# Designing a Nanobody Against a FeoA Family Protein

The target is an archaeal FeoA family protein.

Target sequence: MKLSELRPGETGVVTKVTGTGAIHRRLLAMGILPGTVIRVARLSPFGDPIEYEIRGVFISLRRSEAEYVEIDRIVPLHLIPAGEKVRIVILDGGMNFIRNMGSIGISPGKIIEIISPCCPMRVRTELGEYYVGRGEAYRIYVR

Starting nanobody, numbered sequentially: QVQLVESGGGLVQPGRSLRLSCAASGYLLDYFDIAWYRQAPGKQRELVASITSDGSTNYADSVKGRFTISRDNGKNTVYLQMNSLKPEDTAVYYCNVRDTPYWGQGTQVTVSS

The predicted pose of the binder on its target:
């Protein structure tokens, strides 16, 4: 889907930046490239430009600019209610975080079930049932 | 930032095969266009093969018919199968999410007697 189609409060991961020349370079220079996690913070009163958040930094794009950004919708794990099954898309952390999550069956492509909601979350993975703390649940993105 | 890790390189004789692997530590690769590049000493990095998120492939003329890029469902890994290797294929091989500036260390492939 296009970034311009993402609704307020929703999160996406950039999959591709299209177009060529100045607009493409400008989007990359703003930190909008494949793998970037981006959230819609708010719409302007007239619906354009749109305010986005990237790692706590707010940026504005016109809808015409956001059309060059392809995304997939993702959700931070801490927002997932009990009873849901979700697929891991991103572990947003360093190698220790990624390895620690992997040791309990949380790695990209794996499906987990939420047994009790944040926080701490109780989850079921292929390796068993585990608790995921608040800090960890904010840095895991699913679909 | 999506940084990929390459493996599977080595020293092989002409005519032999190698399979290179490309993995990510914290990202599901299914959503990304992935490419293999190579860089020989004193030369610019060149595109070797690419695979889109939906599975479409493309190859440089110098490797067409000898190399195959593929995704492995469930292993979160992209491969480059390199058959009929020639001395001219000697290079450091890199995998990369297309249009990103994040490069790993690469994996050395040396084709020599």
């Amino acid at each position: 889907m296009k970034l311009s189609e993402l609704r307020p409060g929703e999160t996406g991961v950039v999959t591709k930046v299209t177009g060529t020349g100045a607009i493409h370079r400008r989007l990359l220079a703003m930190g909008i490239l494949p793998g970037t996690v981006i959230r819609v913070a708010r719409l302007s009163p007239f619906g354009d430009p749109i305010e986005y958040e990237i790692r706590g930094v707010f940026i504005s794009l016109r809808r015409s600019e956001a059309e060059y950004v392809e995304i997939d919708r993702i959700v931070p794990l801490h927002l997932i209610p009990a009873g849901e099954k979700v697929r891991i898309v991103i572990l947003d952390g360093g190698m220790n975080f990624i390895r620690n999550m992997g040791s309990i069956g949380i790695s990209p492509g794996k499906i987990i079930e939420i047994i009790s909601p944040c926080c701490p979350m109780r989850v079921r993975t292929e390796l068993g049932e585990y608790y995921v703390g608040r800090g960890e649940a904010y840095r895991i993105y699913v679909r | 930032q999506v940084q990929l890790v390459e493996s599977g390189g080595g020293l092989v004789q002409p005519g032999r095969s190698l399979r290179l692997s490309c993995a990510a530590s914290g990202y599901l690769l299914d959503y990304f266009d992935i490419a293999w590049y190579r860089q020989a000493p004193g030369k610019q990095r060149e595109l070797v093969a690419s695979i889109t998120s939906d599975g479409s492939t493309n190859y440089a003329d110098s490797v067409k018919g000898r190399f195959t890029i593929s995704r492995d469902n469930g292993k979160n890994t992209v491969y480059l199968q390199m058959n009929s290797l020639k001395p001219e294929d000697t290079a450091v091989y890199y995998c990369n999410v297309r249009d990103t500036p994040y490069w790993g260390q690469g994996t050395q492939v040396t084709v020599s007697s």

All structures and effects described here come from computation, and none has been measured in the laboratory.

## CDR1 positions 30 to 32

The first variant combines D30E in CDR1 with S56G in CDR2 and is expected to be a stronger binder than the starting design. Binder D30 forms a salt bridge with target R87, which E30 keeps with a side chain one carbon longer. Position 56 has no lasting contact with the target before or after. Glutamate may reach the arginine more comfortably, but neither replacement can be credited alone. Both are carried forward into the reference, the best design so far, on which each new variant is built.

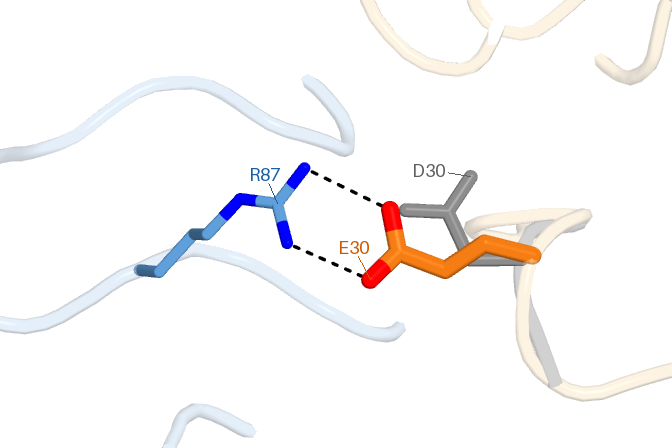
D30E beside target R87, with the old side chain in gray, the new one in orange and the target in blue. Only one of the repeated predictions is pictured each time, with dashes for its possible hydrogen bonds; some don't hold up in repeat predictions, and the text doesn't count them.

Together, F32S and the CDR3 replacement Y102L are predicted to weaken binding greatly. The F32 ring lies against target V13, T15, P34 and G35, whereas the small, polar serine only grazes T15. Binder L102 keeps the tyrosine's contact with target L33 and adds P34. Nearby, binder Y27 trades target I90 for P34, and binder T100 loses L33. The missing phenyl ring is the likeliest cause, although the pair does not isolate it.

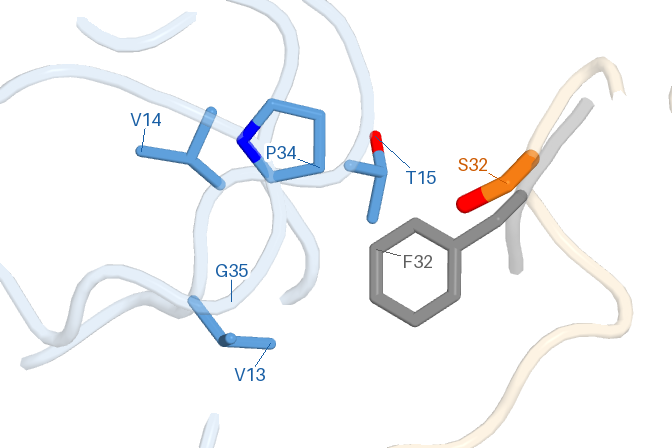
F32S with target V13, V14, T15, P34 and G35.

Y31I, made alone, is predicted to boost binding. The tyrosine touches target T15, D72 and V89, while isoleucine settles against V13 and T15. A compact, branched hydrocarbon probably fits the valine and threonine of this strand better than a long phenolic side chain does. This variant becomes the reference.

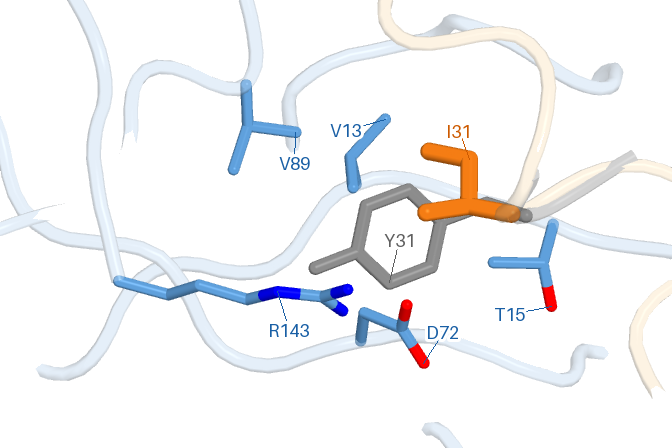
Y31I with target V13, T15, D72, V89 and R143.

## CDR1 beside target L91

G26Y leaves predicted binding about the same and is not kept. The backbone hydrogen bond from position 26 to target L91 survives, the new ring reaches target I98, and binder Y27 gains a hydrogen bond to the backbone of target G35. There seems to be room for a side chain here, but little reward for filling it.

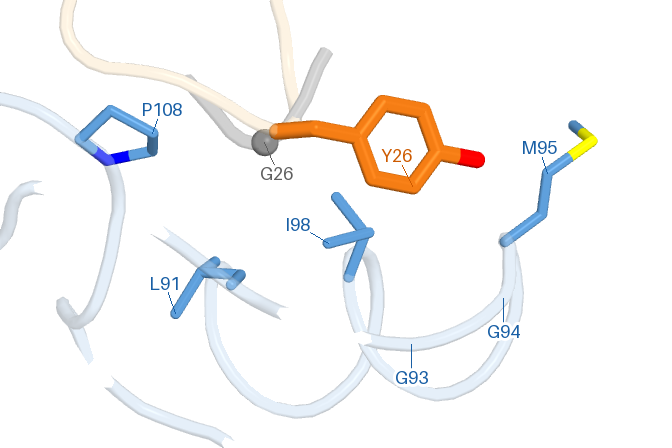
G26Y near target L91, M95 and I98.

The variant carrying G26L and L28K is a far poorer predicted binder. L26 keeps the bond to target L91 and touches I98, much as tyrosine does. Binder L28 rests against target R87, V89 and P108, with a backbone hydrogen bond to V89. Lysine preserves that bond but exchanges P108 for G109 and brings a positive charge close to R87, which loses its salt bridge with binder E30. Repulsion might contribute, but this pair cannot assign the loss to either replacement.

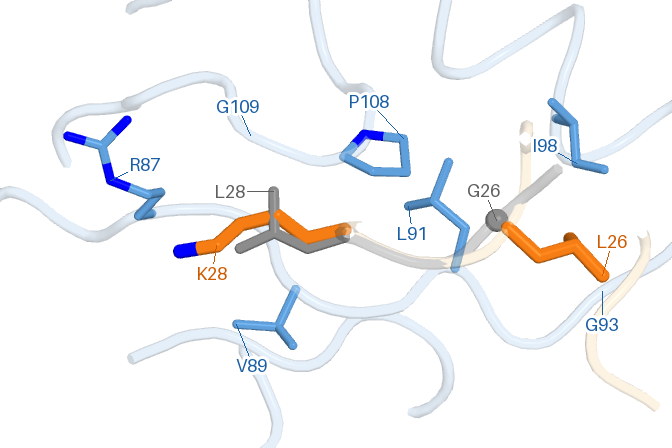
G26L and L28K with target R87, V89, L91, I98, P108 and G109.

Pairing G26W with F32N is predicted to diminish binding sharply. The model cannot place this nanobody reliably on the target, so its contacts are unknown. The polar asparagine is plausibly a poor substitute for the ring that covers target T15, P34 and G35, though the bulky tryptophan may also play a part.

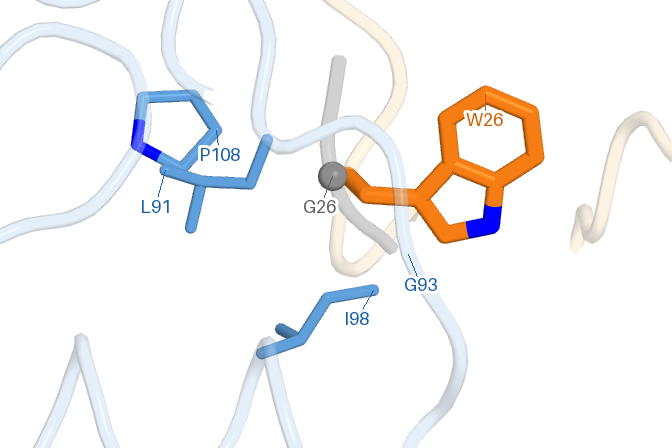
G26W laid onto the reference's pose, near target L91, G93, I98 and P108.

When G26W is combined with Y102I instead, the predicted effect is negative. W26 retains the bond to target L91, adds one to the backbone of G93 and lies against M95 and I98. Binder Y27 and N73 also gain hydrogen bonds, to target G35 and R87 respectively. However, I102 gives up the tyrosine's contact with target L33 and only brushes P34. That loss may outweigh the gains, or tryptophan may carry a cost of its own.

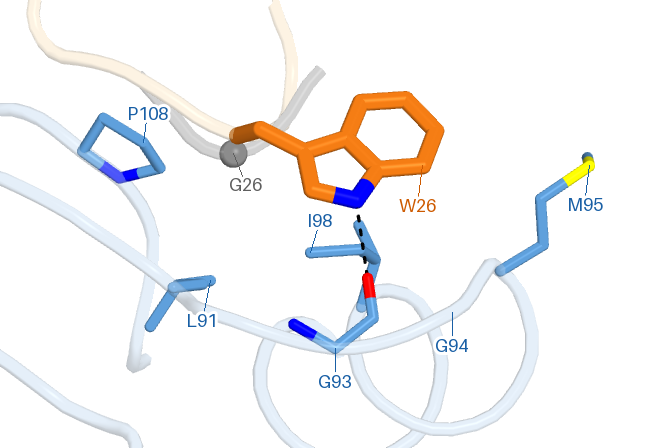
G26W with target L91, G93, M95 and I98.

## CDR1 near target R87 and R143

The charge reversal E30R has little predicted effect. In the reference, E30 forms salt bridges with target R87 and R143. Arginine loses both and sits near the like charge of R143, while binder L28 loses touch with R87. The contacts do not explain this tolerance, although surface salt bridges often contribute little because water competes for the charges.

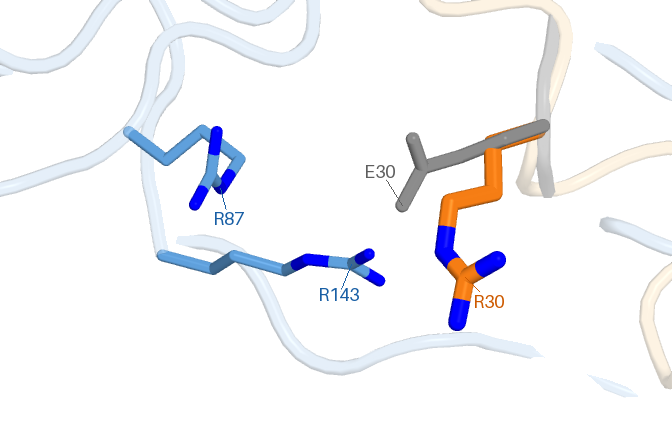
E30R beside target R87 and R143.

With L28I, the nanobody is expected to bind about as well as the reference. Isoleucine keeps the backbone bond to target V89 and the nonpolar contacts with V89 and P108, but no longer touches R87. Binder Y27 gains its bond to target G35. The exact branching at position 28 appears unimportant.

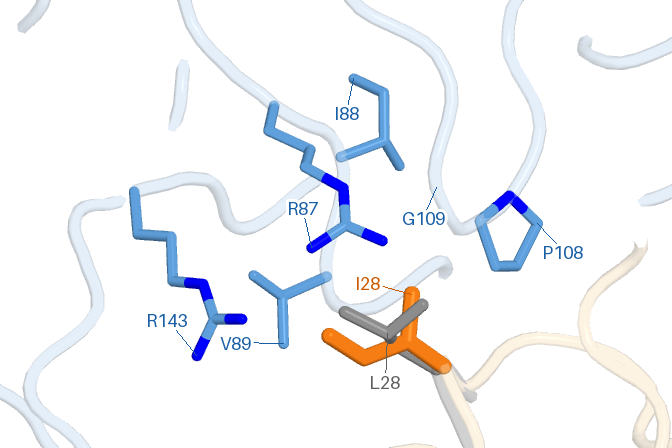
L28I with target R87, V89 and P108.

E30D restores the starting residue, and the predicted effect is neutral. Aspartate bridges to target R87 and R143 just as glutamate does. Side-chain length thus seems to matter little once I31 is present, a further reason not to credit the first gain to D30E alone. The reference keeps E30.

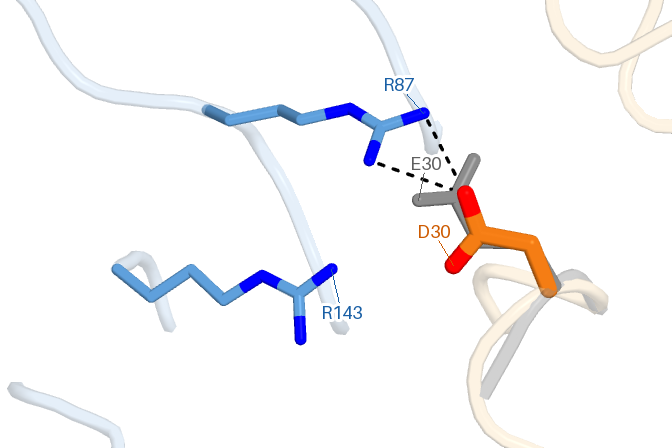
E30D beside target R87 and R143.

## The aromatic residues around target G35

F32D is expected to give a much weaker binder. Phenylalanine sits closely against target T15, P34 and G35, whereas aspartate makes only glancing contact with these and V14. The salt bridge from binder D33 to target K16 disappears, as does the contact from binder L28 to target R87. Proline and glycine offer a surface that suits a flat ring and probably cannot compensate a carboxylate for lost water. This single replacement supports the inference that losing F32 also harms the variants containing F32S and F32N.

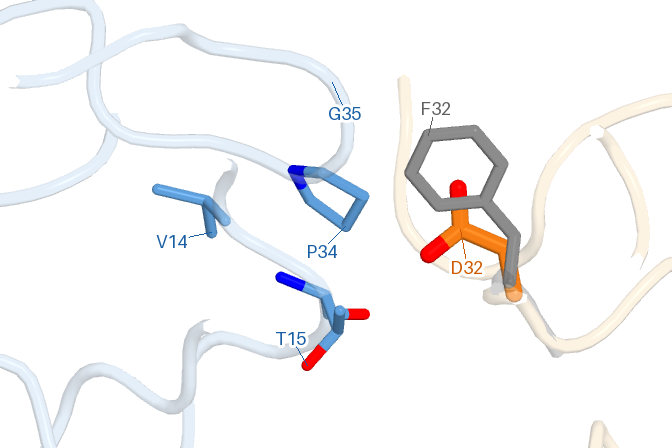
F32D with target V14, T15, P34 and G35.

Y27R is predicted to weaken binding. The tyrosine touches both G35 and I90 of the target. Arginine keeps I90 and adds a hydrogen bond to the backbone of L91, but it loses G35 and approaches the positive charge of target R55. Repulsion and the loss of the ring probably cost more than the new bond returns.

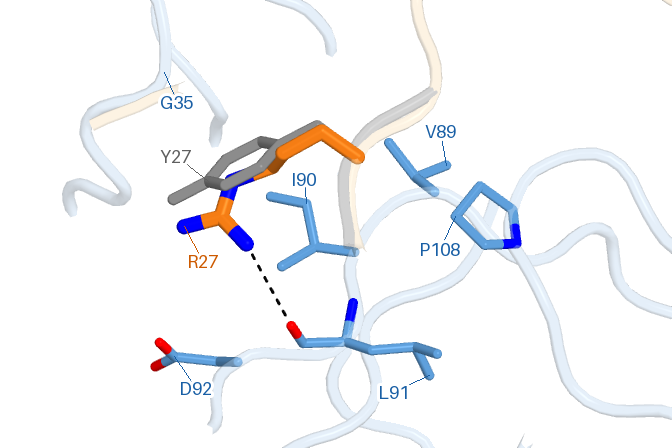
Y27R near target G35, I90 and L91.

## Around binder positions 28, 30 and 99

L28F makes neither a better nor a poorer predicted binder. The ring keeps all of leucine's contacts and extends to target G109 and R143. Binder I31 now touches target V89, and binder Y27 bonds to target G35. Meanwhile, binder E30 loses its bridge to target R87 and lies near the like charge of target D72. These changes may cancel, or each may simply be small.

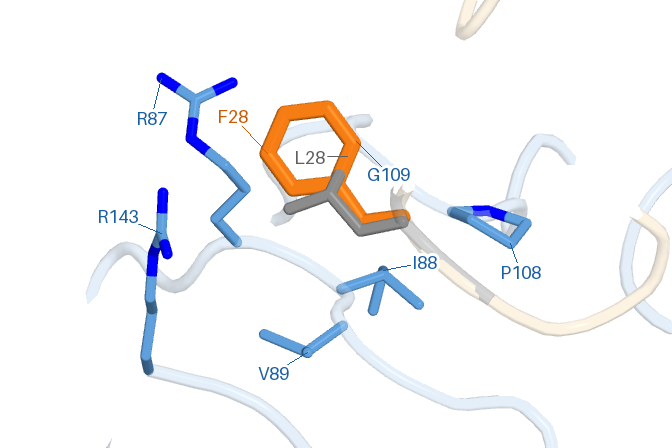
L28F with target R87, V89, P108, G109 and R143.

For E30S together with D99I in CDR3, the predicted effect is strongly negative. Serine loses the bridges to target R87 and R143 and finds no stable partner, and binder L28 separates from R87. Binder D99 only skims the target's V17, H24, L28 and P34, and isoleucine keeps just the faint contacts with V17 and H24. Because E30R loses the same bridges without penalty, suspicion falls on D99I. Aspartate might support the CDR3 conformation or suit a solvent-exposed site, but no variant isolates it, and its light contacts do not explain so large a loss.

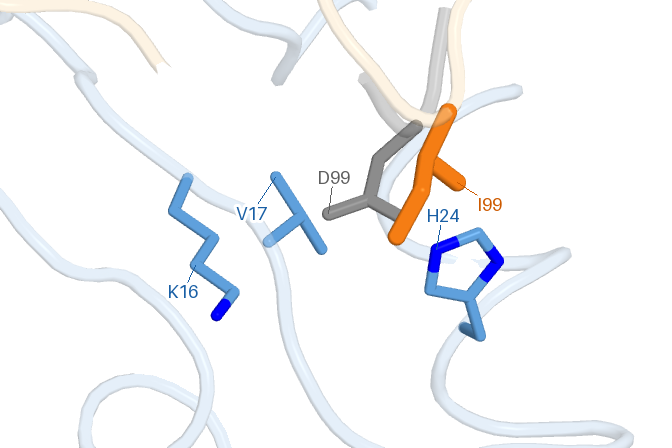
D99I near target K16, V17 and H24.

Combining G26S with L28K leaves predicted binding essentially unchanged. The backbone bonds to target L91 and V89 persist, and binder Y27 gains its bond to target G35. K28 again trades target P108 for G109 and lies near R87, while binder E30 loses both salt bridges. Lysine alone therefore seems insufficient to explain the large loss with G26L and L28K. The two variants differ only at position 26, which implicates leucine there, at least alongside K28. Size is an incomplete explanation, since G26Y is tolerated.

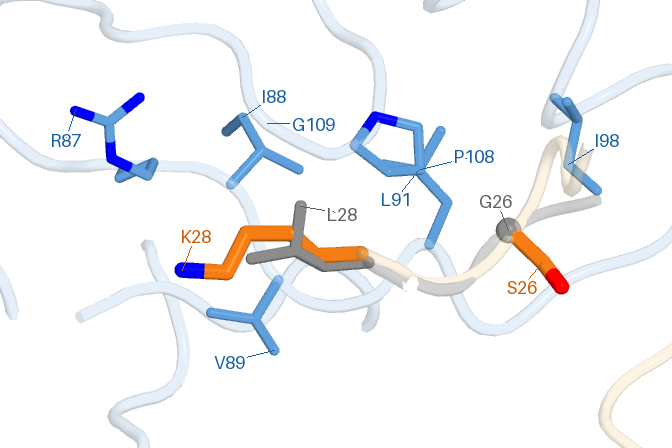
G26S and L28K with target R87, V89, L91, P108 and G109.

L28M is predicted neither to strengthen nor to weaken binding, and the reference stands. Methionine keeps the backbone bond to target V89 and the contacts with R87 and V89, and touches G109 in place of P108. Every residue tried at binder position 28 preserves this bond, which may account for the position's tolerance.

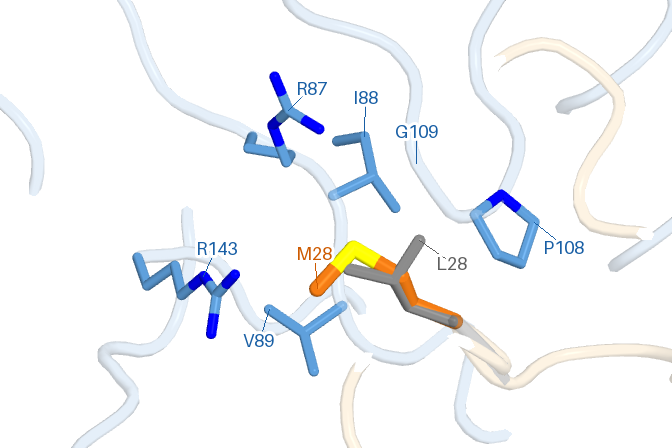
L28M with target R87, V89, P108 and G109.

## The whole interface

The best design carries D30E, Y31I and S56G and is expected to be a much stronger binder than the starting nanobody.

Final sequence: QVQLVESGGGLVQPGRSLRLSCAASGYLLEIFDIAWYRQAPGKQRELVASITSDGGTNYADSVKGRFTISRDNGKNTVYLQMNSLKPEDTAVYYCNVRDTPYWGQGTQVTVSS

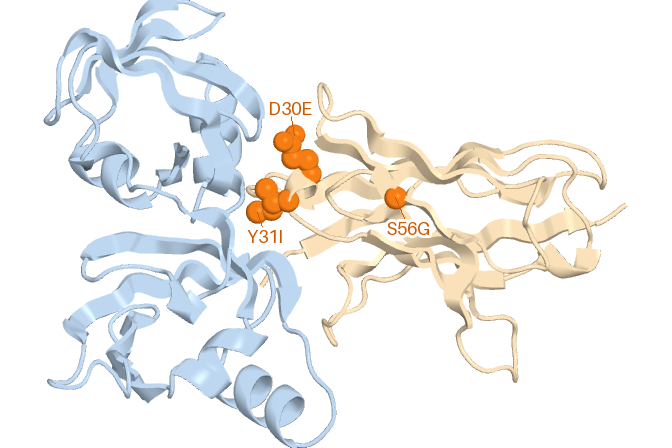
The final complex, with the target in pale blue, the binder in pale orange and the replacements D30E, Y31I and S56G as orange spheres.

The predictions favor an interface carried mainly by CDR1, whose backbone at positions 26 and 28 pairs with target L91 and V89. The clearest side-chain preference is for phenylalanine at binder position 32, against target T15, P34 and G35. Isoleucine is favored over tyrosine at 31, beside target V13 and T15, and tyrosine over arginine at 27, against target G35 and I90. Glycine suffices at 26, and position 28 accepts leucine, isoleucine, methionine or phenylalanine. The salt bridges from position 30 appear dispensable, while binder D33, which pairs with target K16, remains untested.

In CDR3, binder V97 and T100 meet target P34, and Y102 meets target L33. Retaining Y102 and D99 is prudent, although the evidence for both comes from paired replacements. The predictions argue against small polar or acidic residues at 32 and a positive charge at 27, and they suggest caution in combining a bulky residue at 26 with other replacements.